The binder covers a patch on the protein component of ribonuclease P from Eubacteriales, where the end of a helix runs into an exposed strand and the sheet beside it. The patch offers backbone groups for hydrogen bonding alongside aromatic, aliphatic and small polar side chains. The binder is a nanobody, and all three of its CDR loops reach this surface.

Target sequence: MERLKKNYQYQYVYKNGVSASDKYFTVIAAKSGGGPRFGFSVSKKYGKAVARNRLRRRLKECCRLLSPCIRAGFAFVVIPHAPAEDFSEIKKSLTALFKRHKAWIGEECES

Starting nanobody: QVQLVESGGGLVQAGGSLRLSCAASGATYDVPSMTWFRQAPGKEREFVAAVNTILGTTTYLPSVKGRFTISRDNAKNTVYLQMSSLKPEDTAVYYCGGSRRFGIGPRVEQDYWGQGTQVTVSS

The predicted pose of the binder on its target:
């Protein structure tokens, strides 16, 4: 799974991206060359550093699982804004949001 | 669908203050970029201020910076424009725009528009 690592990569997605949101997350998608890339932005308002790092790890795990089902040509930033404790809820939510961005690869990933 | 409704316009003397409100309803999660524009008679619509409701970042038309403040109350899905030190040249219909674009600024396309609220500043 490719990651956004530098601030300028996040700023590119913020400037050029379109958002899709639900109760738990906002996913920003911008067209970008290469394989799908993922960034995670967890606000300090979400909690203390330990809690934010745990959430980042869970989101990374979920996007790693979903990454084979997401088309190339996009960079994404995932922004949580409400608690989602169940991994299956996180997966369901993010799947729906990637589909709303028309970034989902079709039938072999339909589950 | 998102509906935007402006309120708070009116007549005020130069040097006065007004607070405009833009109440959003519907699928408001999909509209992170909220912008105030204004249009005076015979002039083109002009960017005034924008806020990204997720990041809290703002940007302003230079001529209003320091006099106008844009803010959002997330619990009420309402964006405010606090206007102070009003001048006759601030007279216009003020429009609230909402965008699915995450970026903010004068060139960001708006997907939703309110009907506008009149602000008149007398000398």
């Amino acid at each position: 799974m490719e990651r956004l690592k530098k601030n300028y990569q996040y700023q590119y997605v913020y400037k050029n991206g379109v958002s899709a949101s639900d109760k738990y997350f906002t996913v920003i998608a911008a067209k970008s060359g290469g394989g799908p890339r993922f960034g995670f932005s967890v606000s300090k308002k979400y909690g203390k550093a330990v809690a934010r790092n745990r959430l980042r790890r869970r989101l990374k795990e979920c996007c790693r699982l979903l990454s084979p089902c997401i088309r190339a040509g996009f960079a994404f930033v995932v922004i949580p804004h409400a608690p989602a404790e169940d991994f299956s809820e996180i997966k369901k939510s993010l799947t729906a949001l990637f589909k709303r961005h028309k970034a989902w690869i079709g039938e072999e990933c339909e589950s | 669908q998102v509906q935007l409704v402006e309120s708070g316009g009116g007549l005020v003397q130069a040097g006065g203050s007004l607070r405009l409100s833009c109440a959003a309803s519907g699928a408001t999660y999909d509209v992170p970029s909220m912008t105030w524009f204004r249009q005076a008679p015979g002039k083109e619509r002009e960017f005034v201020a924008a806020v990204n409701t997720i990041l809290g970042t703002t940007t302003y038309l230079p001529s209003v910076k320091g006099r106008f403040t844009i803010s959002r109350d997330n619990a009420k899905n309402t964006v405010y424009l606090q206007m102070s030190s009003l001048k006759p040249e601030d007279t216009a219909v003020y429009y609230c725009g909402g965008s699915r674009r995450f970026g903010i600024g004068p060139r960001v396309e708006q997907d939703y528009w309110g009907q506008g609220t009149q602000v008149t500043v007398s000398s």

None of these designs has been made or assayed, so every structure and outcome is a prediction. Residues are numbered sequentially along each chain, without an antibody numbering scheme. Each trial modifies the best design so far, called the parent, and is compared with it.

## Trial 1: position 32

Replacing P with R at position 32, in CDR1, gives a far poorer predicted binder. The proline rests against target S19, whereas the arginine variant cannot be placed on the target with confidence. A long, charged side chain may not fit where the compact ring sits.

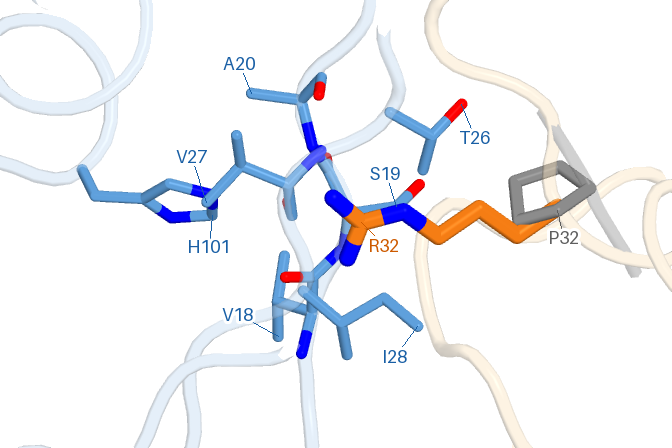
P to R at 32, laid onto the parent's pose near target V18, S19 and A20, with the old side chain gray, the new one orange and target residues blue. The close-ups each come from a single predicted structure, whose polar contacts are dashed; the text counts only contacts that most of the models share.

## Trial 2: positions 100, 101 and 103

Three CDR3 replacements, R to S at position 100, R to Q at 101 and G to P at 103, together come out behind in the prediction. In the parent, binder R100 and G103 make backbone hydrogen bonds with target S19 and Y14 respectively, while R101 grazes G17 and V18. The variant has no reliable pose. Proline lacks an amide hydrogen and restricts the backbone, making it a plausible cause, but its effect is not isolated.

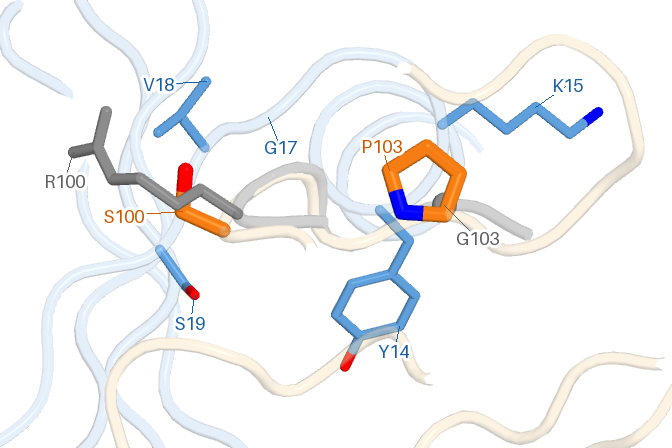
R to S at 100 and G to P at 103, beside target Y14, G17, V18 and S19.

## Trial 3: position 102

Changing F to L at position 102, in CDR3, is expected to reduce affinity sharply. The phenylalanine nestles among target Y14, I28 and I79, and its backbone bonds to that of G17. With leucine, no convincing pose emerges. Leucine is hydrophobic too, so the ring's size and flat shape probably matter.

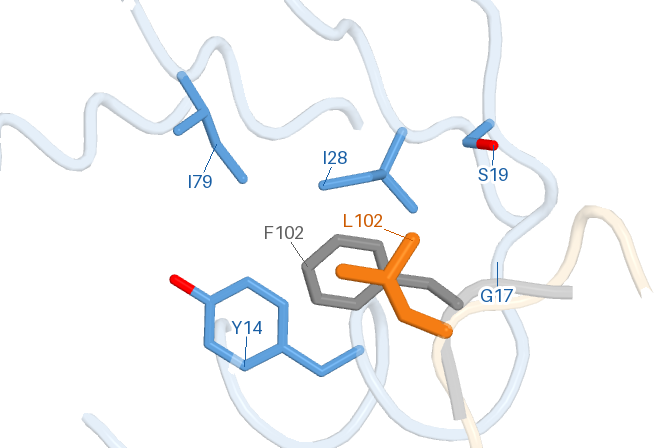
F to L at 102, among target Y14, G17, I28 and I79.

## Trial 4: position 100

With R to L at position 100, the nanobody is a better predicted binder and becomes the parent. Leucine keeps the backbone pairing with target S19 but gives up arginine's contact with V18 and a further hydrogen bond to S19. The contacts do not explain the gain, though shedding a positive charge may help against this basic protein.

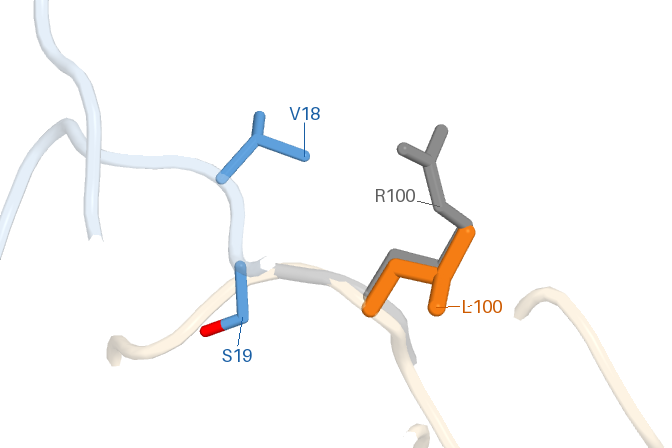
R to L at 100, next to target V18 and S19.

## Trial 5: position 29

The replacement of Y with T at position 29, in CDR1, comes out behind in the prediction. Tyrosine lies against target S21 and K23 and hydrogen-bonds to S21 through its backbone. The smaller threonine only brushes S21, apparently leaving the lost contact uncompensated in this parent.

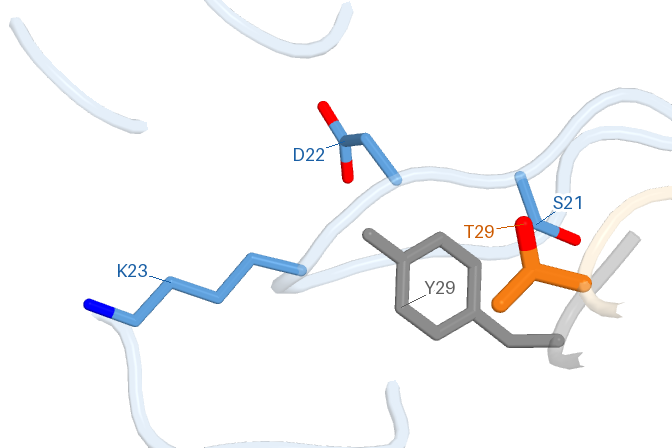
Y to T at 29, near target S21, D22 and K23.

## Trial 6: position 30

Swapping D for S at position 30, in CDR1, leaves predicted binding about the same. Aspartate forms a salt bridge with the target's R100, while serine makes no lasting contact. The bridge seems to add little, as is common when water competes for both charges. The parent keeps D30.

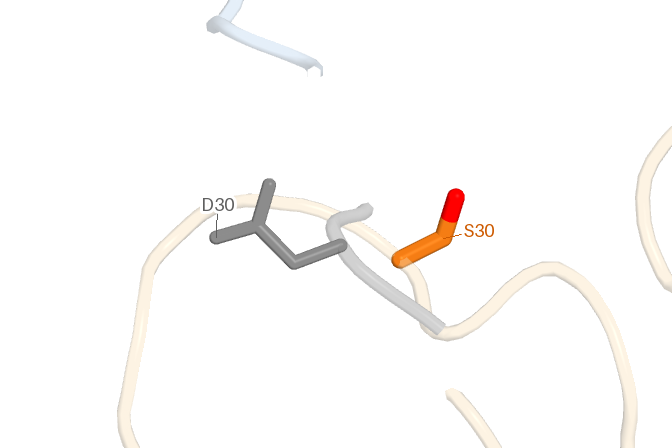
D to S at 30, with the parent laid onto the new pose and no target residue close enough to draw.

## Trial 7: position 107

Changing R to G at position 107, in CDR3, makes no appreciable difference to the prediction. Neither residue touches the target consistently, which fits a position outside the interface. The arginine stays.

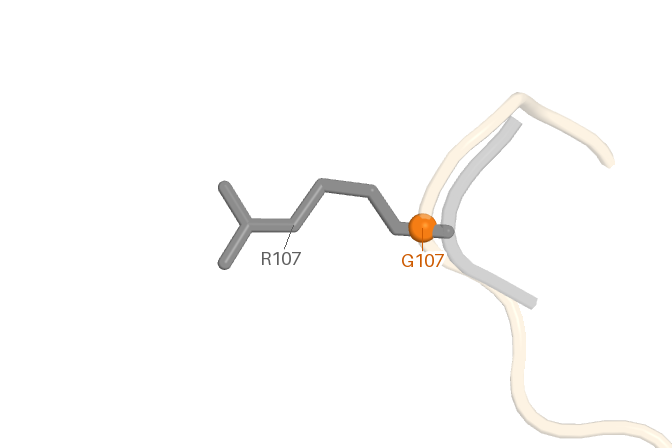
R to G at 107, with no target residue near enough to show.

## Trial 8: positions 30, 31 and 55

Together, D to I at position 30, V to I at 31 and L to F at 55 are expected to enhance affinity, and all three carry forward. In CDR1, the salt bridge to target R100 disappears and neither isoleucine makes steady contact. In CDR2, leucine touches target Y14, whereas phenylalanine reaches both Y14 and I79. That broader hydrophobic contact could explain the gain, but the credit belongs to the combination.

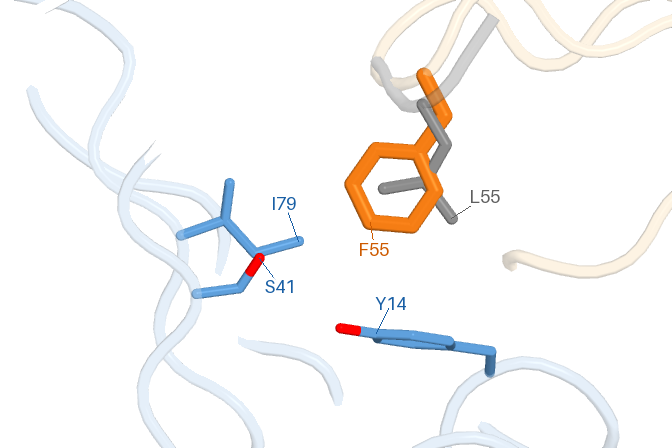
L to F at 55, beside target Y14, S41 and I79.

## Trial 9: positions 55, 100 and 110

Combining F to L at position 55, L to K at 100 and Q to Y at 110 yields a much poorer predicted binder. Leucine at 55 retains target Y14 but loses I79. Lysine preserves the backbone pairing with target S19, although it restores a positive charge and drops an additional bond that L100 makes to S19 in this parent. Position 110, in CDR3, has no steady contact either way. The changes at 55 and 100 are the likelier causes, but cannot be separated.

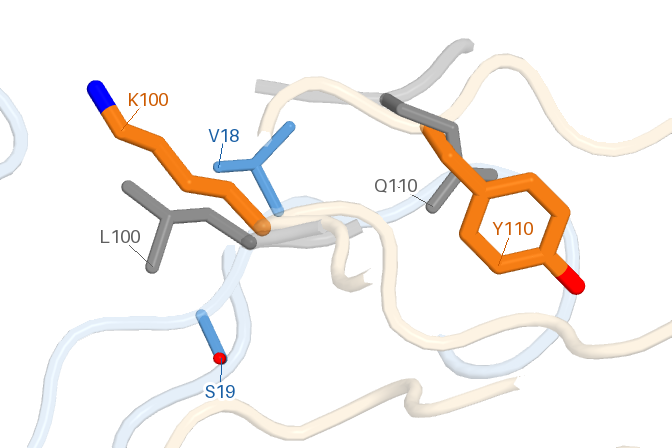
L to K at 100 and Q to Y at 110, shown with target V18 and S19.

## Trial 10: positions 54, 55 and 101

A design with I to T at position 54, F to I at 55 and R to H at 101 falls far behind in the prediction. The parent's CDR2 residues I54 and F55 both lean on target I79, with F55 also meeting Y14, while R101 only skims G17 and V18. The variant's pose is uncertain. Shrinking both CDR2 side chains, and making one polar, may undermine the hydrophobic cover, though histidine could also contribute.

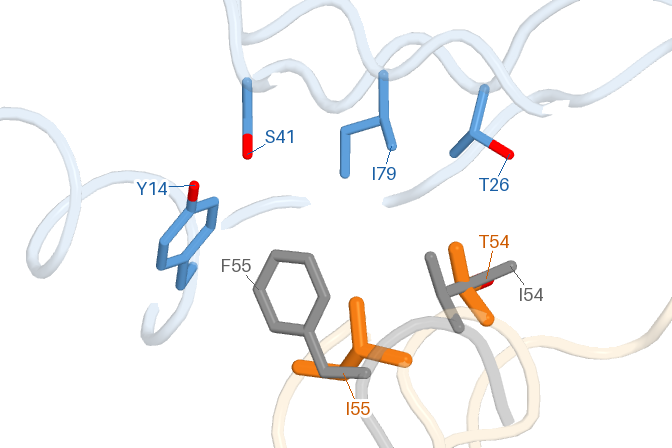
I to T at 54 and F to I at 55, facing target Y14, T26 and I79.

## Trial 11: position 102

Replacing F with V at position 102 is expected to reduce affinity greatly. As with leucine, there is no dependable pose. Valine is smaller still, and presumably cannot span target Y14, I28 and I79 as the ring does.

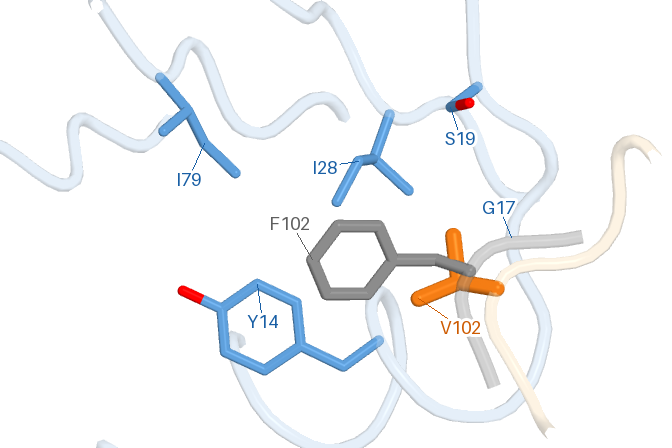
F to V at 102, among target Y14, G17, I28 and I79.

## Trial 12: position 29

On the current parent, Y to T at position 29 comes out far ahead in the prediction and is kept. Here tyrosine sits against target S21 and D22 and hydrogen-bonds to target R100. Threonine instead bonds to the backbone of S21. Binder I30 now settles against S21, while P32 eases away from S19.

This same replacement falls behind in trial 5, before the changes at 30, 31 and 55. The smaller residue may let CDR1 reseat, which perhaps pays off only with a suitable neighbor such as I30. A replacement's value can depend on the sequence around it.

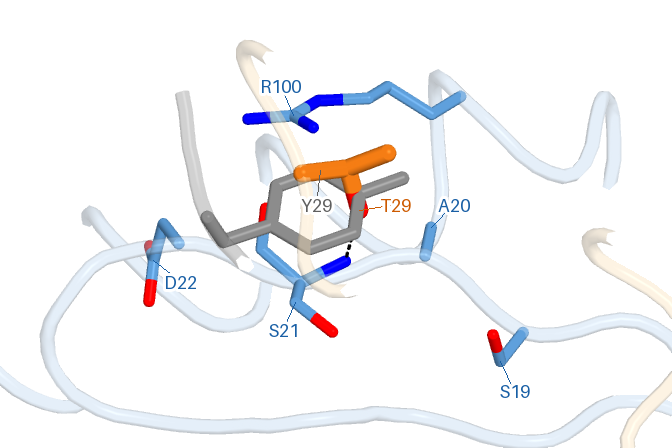
Y to T at 29, near target S21, D22 and R100.

## Trial 13: position 30

Exchanging I for L at position 30 makes a far poorer predicted binder. Isoleucine fits against target S21 and H81, but leucine holds neither. Binder T29 trades its hydrogen bond for simple contact with S21, P32 returns to S19, and I54 loses target T26. Since the two residues are isomers, the position of the branch probably determines how the loop sits.

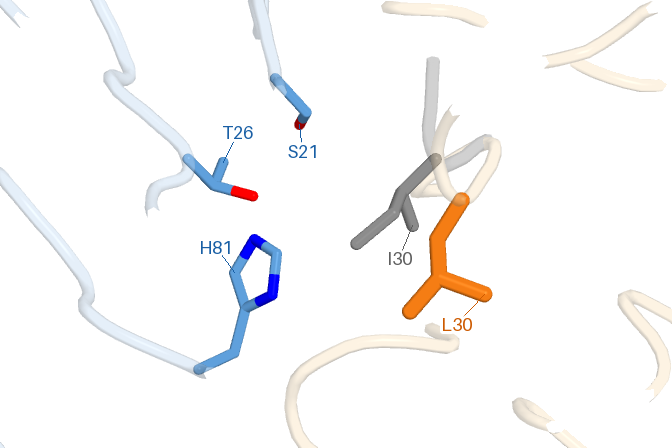
I to L at 30, beside target S21, T26 and H81.

## Trial 14: position 54

A large drop in affinity is expected from I to F at position 54. Isoleucine contacts target T26 and I79, while phenylalanine keeps only T26. Neighboring binder F55 loses I79 as well, suggesting that the bulkier ring displaces CDR2 from that residue.

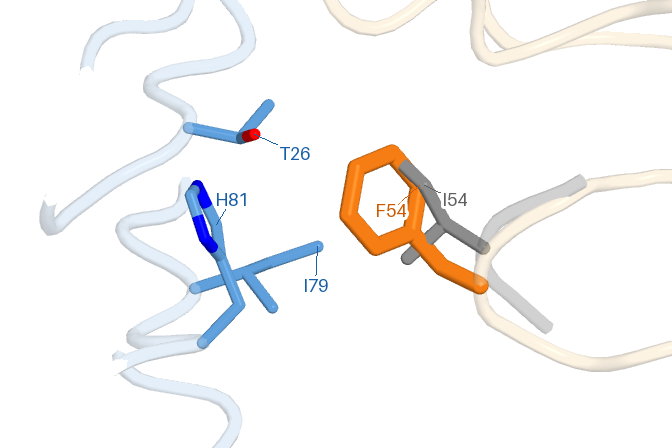
I to F at 54, near target T26, I79 and H81.

## Trial 15: position 100

The variant with L to I at position 100 comes out behind in the prediction. Isoleucine keeps the backbone pairing with target S19 and gains contact with V18, and binder P32 meets S19 again. However, the additional hydrogen bond to S19 is lost. Branching near the backbone may shift the loop slightly, and the added contacts evidently do not compensate.

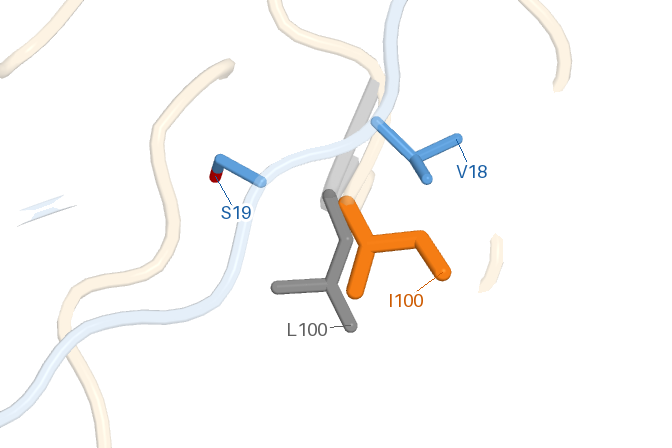
L to I at 100, next to target V18 and S19.

## Trial 16: position 32

Changing P to A at position 32 produces a much poorer predicted binder. Both residues barely reach target S19, but the neighbors suffer: binder T29 loses its bond to S21, and I30 loses S21 and H81. Proline's rigid ring probably holds CDR1 in shape, a job neither alanine nor arginine appears to do.

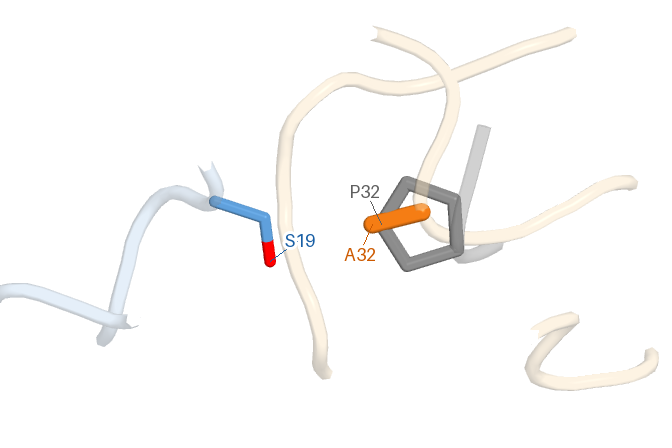
P to A at 32, beside target S19.

## Trial 17: position 55

Replacing F with Y at position 55 is expected to reduce affinity substantially. Tyrosine still lies against target Y14 and adds hydrogen bonds to Y14 and S41, but loses phenylalanine's contact with I79. Satisfying the hydroxyl may draw the ring off the hydrophobic surface, at a cost the new bonds do not repay.

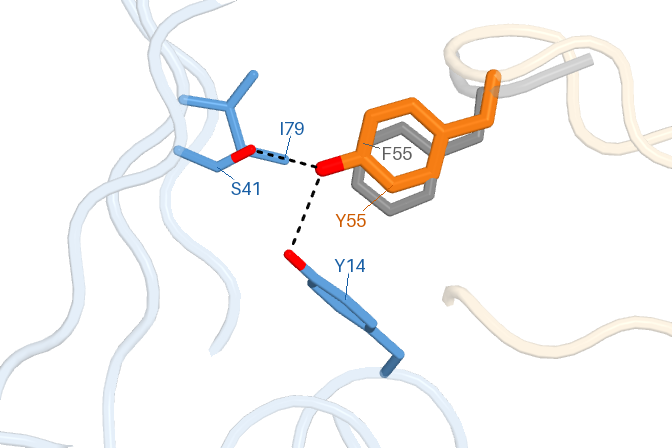
F to Y at 55, among target Y14, S41 and I79.

## The resulting design

The best design overall comes from trial 12. It carries T29, I30, I31, F55 and L100, has a confidently modelled interface, and is a far better predicted binder than the starting nanobody.

Final sequence: QVQLVESGGGLVQAGGSLRLSCAASGATTIIPSMTWFRQAPGKEREFVAAVNTIFGTTTYLPSVKGRFTISRDNAKNTVYLQMSSLKPEDTAVYYCGGSLRFGIGPRVEQDYWGQGTQVTVSS

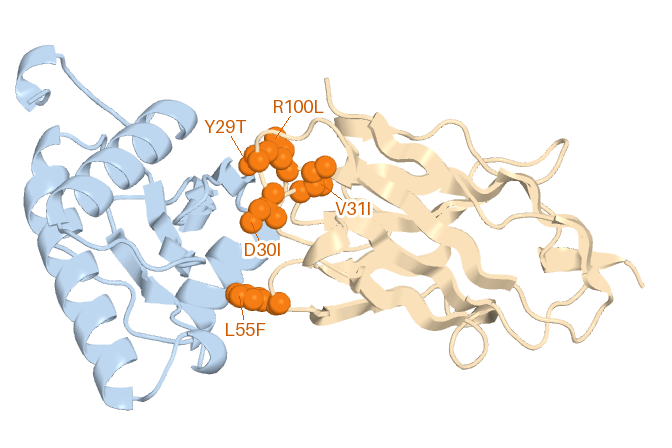
The final complex, with the target pale blue, the binder pale orange and the side chains that differ from the start as orange spheres.

## What this target wants

The predictions favor closely fitted hydrophobic side chains over target Y14, I28 and I79. Binder F102 meets all three, F55 bridges Y14 and I79, and I54 covers T26 and I79. Smaller aliphatic residues at 102, a hydroxyl on the ring at 55 and extra bulk at 54 are all disfavored.

They also favor a CDR3 backbone that pairs with the target, through L100 to S19, F102 to G17 and G103 to Y14. At 100, leucine is preferred to arginine or isoleucine, and glycine is the cautious choice at 103.

In CDR1, the predictions favor T29 and I30 together, with threonine bonding to the backbone of target S21 and isoleucine fitting against S21 and H81. P32 appears to support that arrangement, while the salt bridge to target R100 is dispensable. Above all, they argue against replacements that disturb these fits, even those that look conservative or add a hydrogen bond.